The target is a TetR/AcrR family transcriptional regulator from Nocardiopsaceae.

Target sequence: MGTSRIGAPAPATDPDRPALPPMRRDAEDNRRRILRAAHECFRERGLDLPMAAVARRSGVGTATLYRRFPTKDALVMELFADSAAQYENVFDAALAHADPWRGMEYALRRCSILQVEGRVCSPEFAARFPSHAERHAREGREKLAAVLDRARGAGVVRAGITTDDVEMLFEAVGGLAASAEPHRRAQRLVSHLLASFAA

Starting nanobody, numbered sequentially along the chain: QVQLAESGGGLVQPGGSLRLSCSASGGYTFGGSVGWYRQAPGKQRELVASINFLIGGTTNYADSVKGRFTISRDNVEKRVYLEMNNLKPEDTAVYYCNAQGPFSFYWGQGTQVTVSS

Co-folded model of the target and the binder:
């Protein structure tokens, strides 16, 4: 799950002070609990679940939930944005790596974890927010291509490896989500494919 | 670029059946998430049925079509189908297939389904 960019806490400029006031810290804690619960509920049962089920899973009161997320669409959008930010952070870190191979390896391993955890755009989300779904796919594909281009340009990845090959990897990894030990098995699959990508 | 194409639409009487098909260019295999959507005049596009292979192949159906429609994928033919049985006038719409991968998002052009006596 993890939290990131939509409801970012107030920045701290002094490491001796708490990053947030107590009231703001409580609100951020509730946000994280709600998003974790929402992710689990929607992963298990789709978007048809009533908001009360999310409140029960999160341990926050119904009034608190609706104050933060007045509608299910608001909650769904923030969950999507949280997931999209995690992918963005992964690609940014991968492109900042000094070693193009290690950057690519990091991107493939971290994105695979996100796939296994079900941090994917659902068909129900795409029906409600098609422009956001399309933008996420396009921007992610562009960044994945940049990561792969760096590695190919450095001569560490075979010239014939494409973004489609990597998307097939992520599709295969996503298929492991319901299996025993899905994180371990995803990492093992990624390791085999990385070996095959090497120049 | 991947392009999706729907077929199988047409005019059918209430109670009738149709089978919609979605194919993809470029060898795309529908390995991510696939859905059938519909849009009636003046209404928003709505999800009718989906398969999400990124979470174990779970299917989902709109309440209005549950028990009447079935989504499926044929890996040999590389097609996705929507079997529509016991069609009602309320099912009249343009039907679209959509394919999503982790970083892919494709719509077809749509096929008209008209249920009328």
């Amino acid at each position: 799950m993890g939290t990131s960019r939509i409801g970012a806490p107030a920045p701290a400029t002094d490491p001796d002070r708490p990053a947030l006031p107590p009231m703001r810290r409580d609100a951020e804690d509730n946000r994280r609990r709600i998003l974790r619960a929402a992710h689990e509920c929607f992963r298990e049962r789709g978007l048809d679940l009533p908001m009360a089920a999310v409140a029960r899973r999160s341990g926050v009161g119904t009034a608190t939930l609706y104050r933060r997320f007045p509608t299910k669409d608001a909650l769904v959008m923030e969950l999507f944005a949280d997931s999209a930010a995690q992918y963005e952070n992964v690609f940014d870190a991968a492109l900042a790596h000094a070693d193009p191979w290690r950057g690519m390896e990091y991107a493939l391993r971290r994105c695979s974890i996100l796939q296994v955890e079900g941090r994917v755009c659902s068909p129900e989300f795409a029906a409600r927010f098609p422009s956001h779904a399309e933008r996420h796919a396009r921007e992610g594909r562009e960044k994945l291509a940049a990561v792969l281009d760096r590695a190919r340009g450095a001569g560490v990845v075979r010239a014939g490896i494409t973004t489609d090959d990597v998307e097939m990897l992520f599709e295969a990894v996503g298929g492991l989500a319901a299996s025993a030990e899905p994180h371990r098995r995803a990492q093992r699959l990624v390791s085999h494919l990385l070996a095959s990508f090497a120049a | 670029q991947v392009q999706l194409a729907e077929s199988g639409g047409g005019l059918v009487q209430p109670g009738g059946s149709l089978r919609l098909s979605c194919s993809a260019s470029g060898g795309y295999t529908f390995g991510g998430s696939v859905g059938w959507y519909r849009q009636a005049p003046g209404k928003q596009r709505e999800l009718v049925a989906s398969i999400n292979f990124l979470i174990g192949g779970t299917t989902n159906y709109a309440d209005s079509v549950k028990g009447r429609f079935t989504i499926s994928r044929d890996n040999v033919e590389k097609r996705v189908y929507l079997e529509m049985n016991n069609l009602k006038p309320e099912d009249t719409a343009v039907y679209y297939c959509n394919a999503q991968g982790p970083f892919s998002f494709y719509w077809g052009q749509g096929t008209q389904v008209t249920v009328s006596s």

Every structure and outcome here reflects a computed prediction of the interface, and none was measured in a laboratory.

## Mutant 1: L54R and Q100L

In the starting nanobody, the first template, Leu54 of CDR2 lay against the target's Val120 and Glu171, while Gln100 of CDR3 only grazed its Cys121, Ser122, Pro123 and Ala126. With L54R and Q100L, the modelled complex seemed more tightly bound, and this mutant became the template.

Arg54 hydrogen-bonded to the backbone and side chain of target Gln115 and rested against Val120 and Gly174. Leu100 settled onto target Ser122, Pro123 and Ala126. Arginine's reach and leucine's fit to a largely nonpolar patch may both have helped, but their effects were not separated.

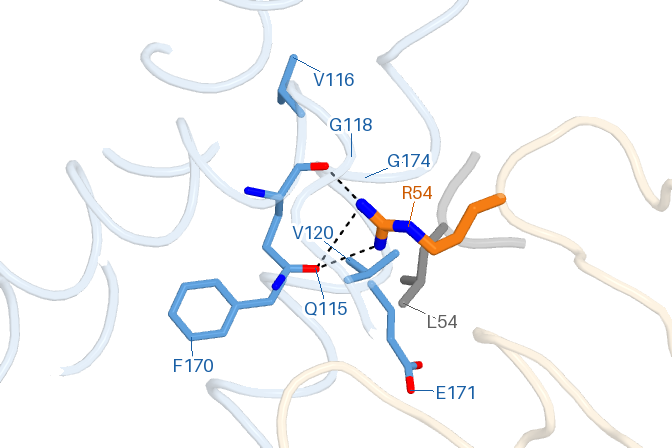
L54R, with the old side chain gray, the new one orange and target residues, including Gln115, Val120 and Gly174, blue. Dashes in these pictures mark polar contacts in a single prediction; the description keeps to bonds found in a majority of the models.

## Mutant 2: F105D

Phe105 in CDR3 leaned on the target's helical residues Ala133 and Glu134. F105D was predicted to make the nanobody a far looser binder than the template and was dropped.

The mutant could not be placed reliably on the target. A plausible cause was that aspartate gave up the ring's packing while bringing a negative charge close to target Glu134.

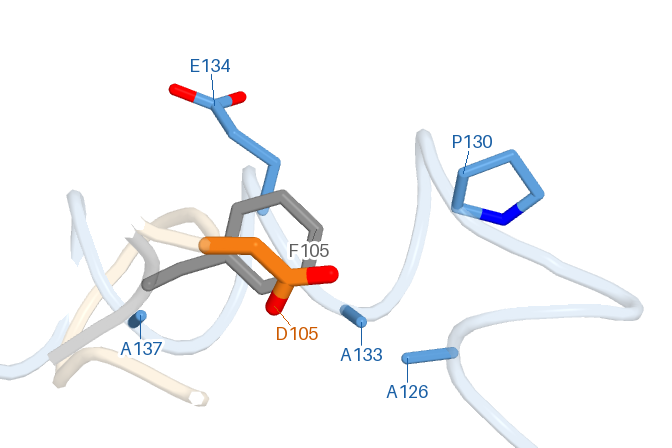
F105D, laid onto the template's pose, near target Ala133, Glu134 and Ala137.

## Mutant 3: P102L

Pro102 in CDR3 contacted target Gln115, Glu167, Phe170 and Glu171. Following P102L, the complex showed essentially unchanged predicted binding, so the template stayed.

Leu102 kept target Gln115 and Phe170 and reached Tyr87, and the binder's Thr29 and Tyr37 gained hydrogen bonds. However, the backbones of binder Phe103 and Ser104 let go of target Glu167, and binder Arg54 lost its bond to the target's Gln115 backbone. Gains and losses may have cancelled.

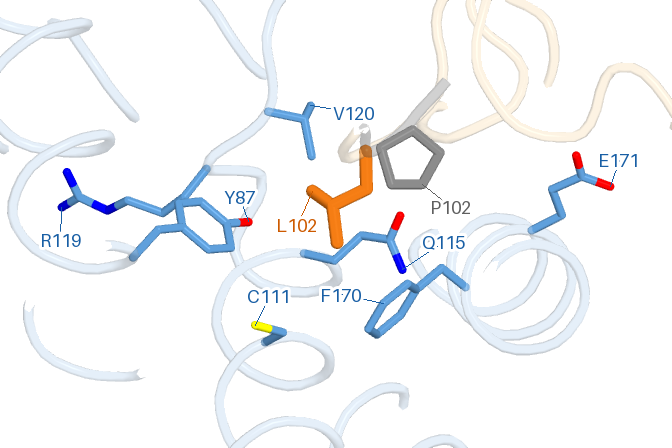
P102L among target Tyr87, Gln115 and Phe170.

## Mutant 4: F103H and S104N

Phe103 in CDR3 sat in a pocket formed by target Tyr87, Phe91, Gly140, Arg141 and Phe170, and both it and its neighbour Ser104 hydrogen-bonded to target Glu167. In the presence of F103H and S104N, predicted binding appeared greatly diminished, and neither was kept.

His103 stayed in the pocket but lost target Phe170, while Asn104 bonded to target Arg141 and Glu171 in place of Glu167. A smaller, more polar ring probably suited the aromatic pocket less well, though S104N may share the blame.

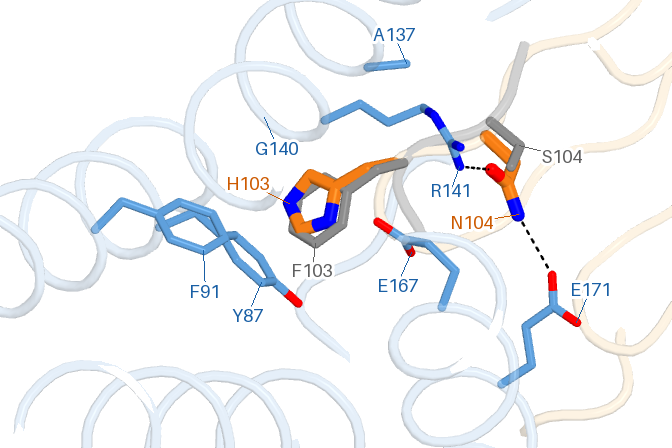
F103H and S104N with target Tyr87, Phe91, Arg141, Glu167 and Glu171.

## Mutant 5: Y28F and L100G

Tyr28 in CDR1 merely brushed target Glu171, whereas Leu100 in CDR3 covered target Ser122, Pro123 and Ala126. With Y28F and L100G, the nanobody was expected to bind far less tightly, and the template was retained.

No trustworthy arrangement emerged. Glycine removes the packing side chain and makes a loop more flexible, which seemed a likelier cause than the lost tyrosine hydroxyl, although neither mutation was tested alone.

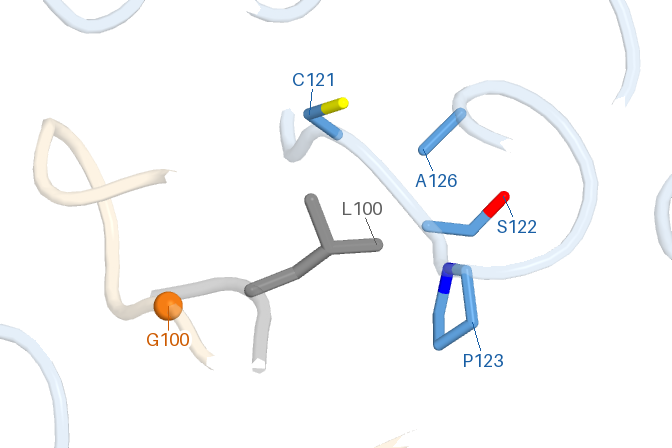
L100G beside target Cys121, Ser122, Pro123 and Ala126.

## Mutant 6: G31S and L100P

Gly31 in CDR1 lay at the fringe of target Glu171, and binder Leu100 rested on the patch around target Pro123. With G31S and L100P, the modelled complex seemed much more loosely bound, and the pair was discarded.

The geometry was too uncertain to read contacts from. Proline may have distorted CDR3 while sacrificing leucine's packing, and serine may have restricted CDR1.

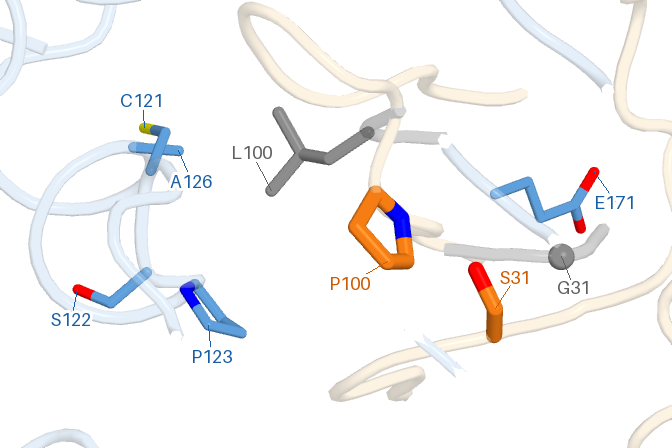
L100P and G31S with target Ser122, Pro123, Ala126 and Glu171.

## Mutant 7: L100R and F103Y

These mutations altered the CDR3 leucine on the target's Pro123 patch and the phenylalanine in its aromatic pocket. In the prediction, L100R and F103Y made the nanobody a far looser binder, so the template stood.

There was no dependable model of the complex. Arginine would bring charge to a mostly nonpolar surface, and tyrosine would push a hydroxyl into the pocket. Either could have been responsible.

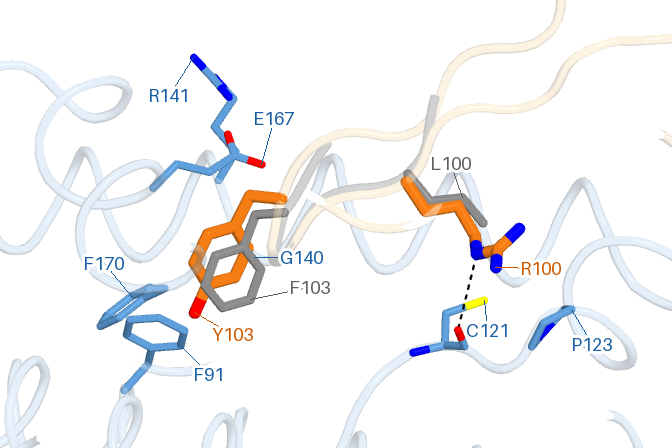
F103Y and L100R with target Phe91, Pro123, Arg141 and Phe170.

## Mutant 8: R54I and F105L

Arg54 in CDR2 bonded to target Gln115 and touched Val120 and Gly174, while Phe105 in CDR3 met target Ala133 and Glu134. Following R54I and F105L, the complex showed severely impaired computed binding, and both were dropped.

Leu105 kept the phenylalanine's partners, but Ile54 touched only target Glu171. That suggested the loss of arginine's hydrogen bonds was the larger cost, without clearing F105L.

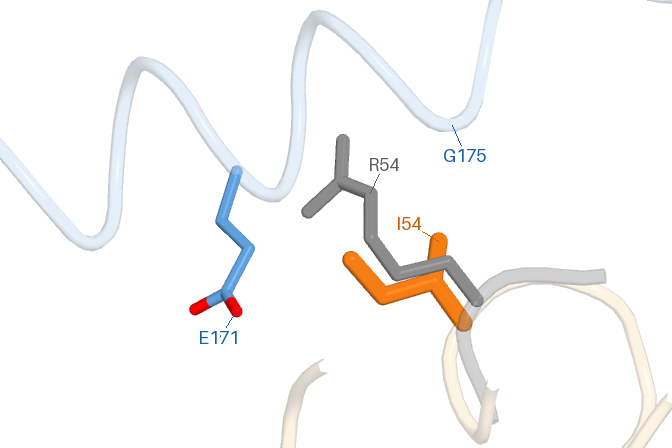
R54I near target Glu171 and Gly175, with the old binder laid onto the new pose.

## Mutant 9: G31D

Gly31 in CDR1 made only glancing contact with target Glu171. In the presence of G31D, predicted binding appeared diminished, and glycine was retained.

Asp31 hardly engaged that glutamate either. Elsewhere, binder Arg54 lost target Val120 and its bond to the Gln115 backbone, and binder Pro102 lost target Glu167. Repulsion between the carboxylates may have nudged the loops out of place.

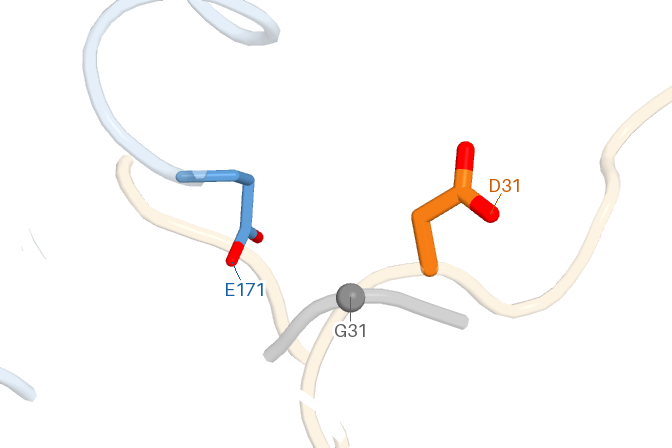
G31D next to target Glu171.

## Mutant 10: L100D

Here Leu100 of CDR3, which lay across target Ser122, Pro123 and Ala126, was changed alone. With L100D, the nanobody was expected to bind far less tightly, and leucine stayed.

The prediction did not settle on a convincing complex. Burying a carboxylate against proline and alanine is costly, and a need for nonpolar packing here would also fit the glycine, proline and arginine mutants.

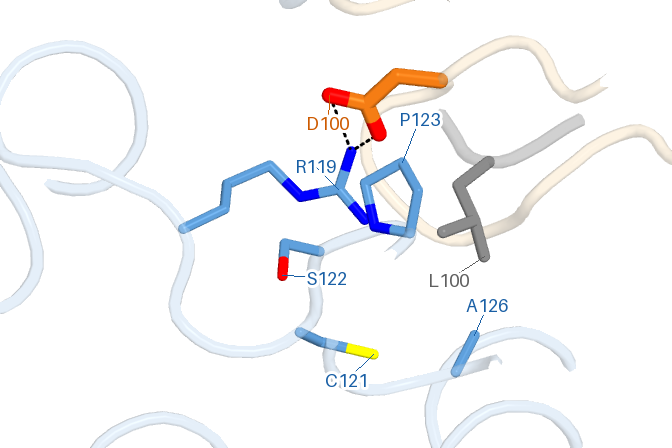
L100D facing target Ser122, Pro123 and Ala126.

## Mutant 11: F103E

Phe103 in CDR3 filled the pocket lined by target Tyr87, Phe91 and Phe170. With F103E, the modelled complex seemed far more loosely bound, and the mutation was rejected.

The nanobody's position was poorly defined. Although target Arg141 offered a possible salt bridge, glutamate presumably could not replace the ring's packing, and target Glu167 may have repelled it.

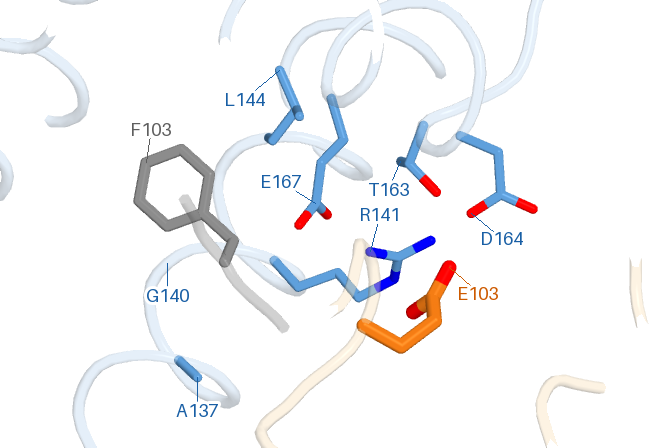
F103E, laid onto the template's pose, near target Gly140, Arg141 and Glu167.

## Mutant 12: P102L and F105N

In CDR3, Pro102 touched target Gln115, Glu167, Phe170 and Glu171, and Phe105 touched target Ala133 and Glu134. P102L and F105N were predicted to make the nanobody a tighter binder, and this mutant became the template.

Leu102 again met target Tyr87, Gln115 and Phe170, and Asn105 hydrogen-bonded to target Glu134. Binder Phe103 reached target Cys111 and binder Tyr106 bonded to target Glu167, while binder Arg54 traded its bonds to target Gln115 for packing. Because P102L alone had been neutral, the gain probably came from F105N, by itself or in concert with the leucine. An amide can donate a hydrogen bond to a glutamate that the similarly sized aspartate would repel.

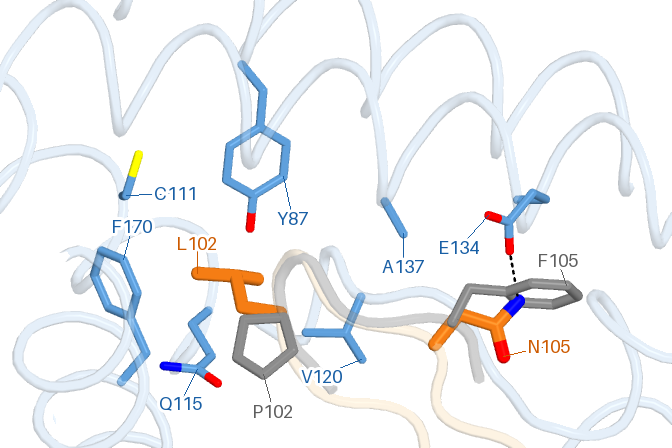
P102L and F105N with target Tyr87, Gln115, Glu134 and Phe170.

## Mutant 13: L102Y

Leu102 in CDR3 nestled against target Tyr87, Gln115 and Phe170. Following L102Y, the complex showed greatly impaired predicted binding, and leucine was kept.

Tyr102 left target Tyr87 for Val120 and Glu171. Binder Phe103 lost target Cys111, and binder Ser50 lost a hydrogen bond to target Glu124. The ring was perhaps too bulky for a site that accepted proline and leucine.

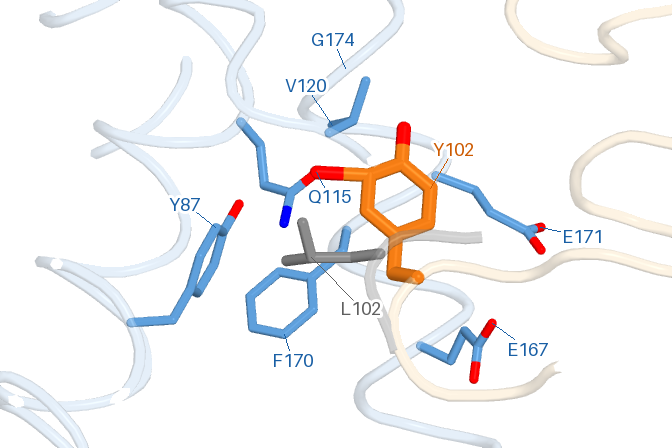
L102Y among target Tyr87, Gln115, Val120, Phe170 and Glu171.

## Mutant 14: S33A

Ser33 in CDR1 rested against target Pro123. In the presence of S33A, computed binding appeared enhanced, and the mutation joined the template.

Ala33 touched the same proline, so the contacts did not explain the gain. A methyl group may simply be cheaper than a hydroxyl to bury against that ring.

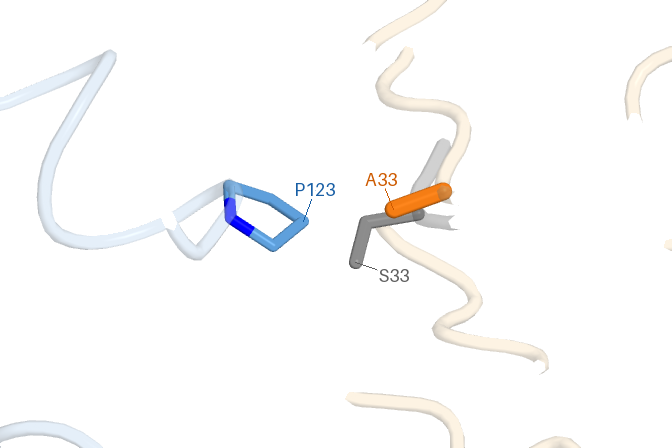
S33A against target Pro123.

## Mutant 15: F103I and N105R

In CDR3, Phe103 occupied the target's aromatic pocket, now also touching its Cys111 and His136, and Asn105 bonded to target Glu134. With F103I and N105R, the nanobody was expected to bind far less tightly, and neither was adopted.

Ile103 retained target Gly140 and Arg141 but reached none of the aromatic residues. Arg105 lay on target Ala137 and did not pair with Glu134 despite its opposite charge. An underfilled pocket was a likely cause, though the lost hydrogen bond may have contributed.

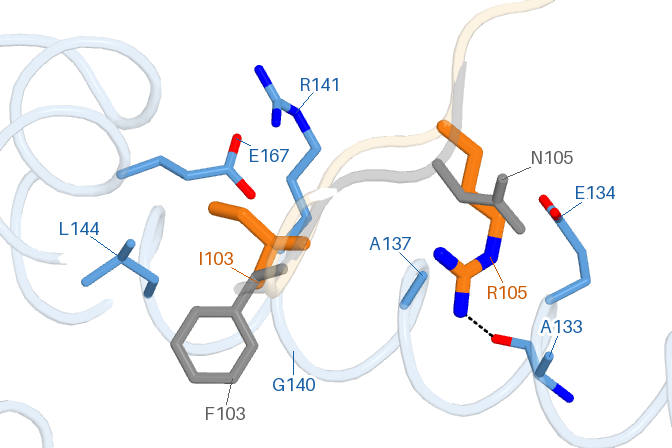
F103I and N105R with target Glu134, Ala137, Gly140, Arg141 and Glu167.

## What the target wants from a binder

The best design was mutant 14, which carried S33A, L54R, Q100L, P102L and F105N. Its interface was modelled with confidence, and it was predicted to bind far more tightly than the starting nanobody.

Final sequence: QVQLAESGGGLVQPGGSLRLSCSASGGYTFGGAVGWYRQAPGKQRELVASINFRIGGTTNYADSVKGRFTISRDNVEKRVYLEMNNLKPEDTAVYYCNALGLFSNYWGQGTQVTVSS

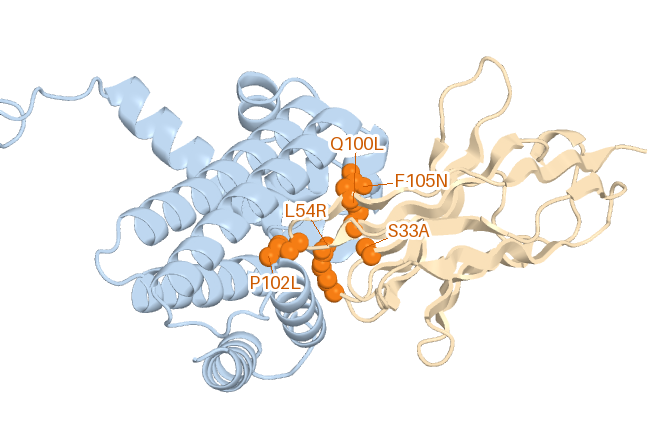
The final complex, with the target pale blue, the binder pale orange and side chains that differ from the start as orange spheres.

The predictions favored a hydrophobic core in CDR3, with Phe103 in the target's Tyr87, Phe91 and Phe170 pocket and a moderately sized nonpolar residue such as Leu102 beside it. At the target's Pro123 patch they favored the binder's Leu100 and small, nonpolar Ala33. The nanobody's Tyr37, Leu47, Ser50 and Asn60 also held the target between Pro123 and Ala127, but were never varied.

Around these patches, the predictions favored hydrogen-bond donors: binder Arg54 reaching target Gln115 and the Cys121 backbone, and binder Asn105 meeting target Glu134. The unchanged Ser104 and Tyr106 likewise bonded to target Glu167, and binder Thr29 to target Glu171.

They argued against acidic side chains at binder positions 31, 100, 103 and 105, and against tyrosine at 102. Every mutant that replaced the binder's Leu100 or Phe103, alone or alongside another mutation, was predicted to bind far more weakly.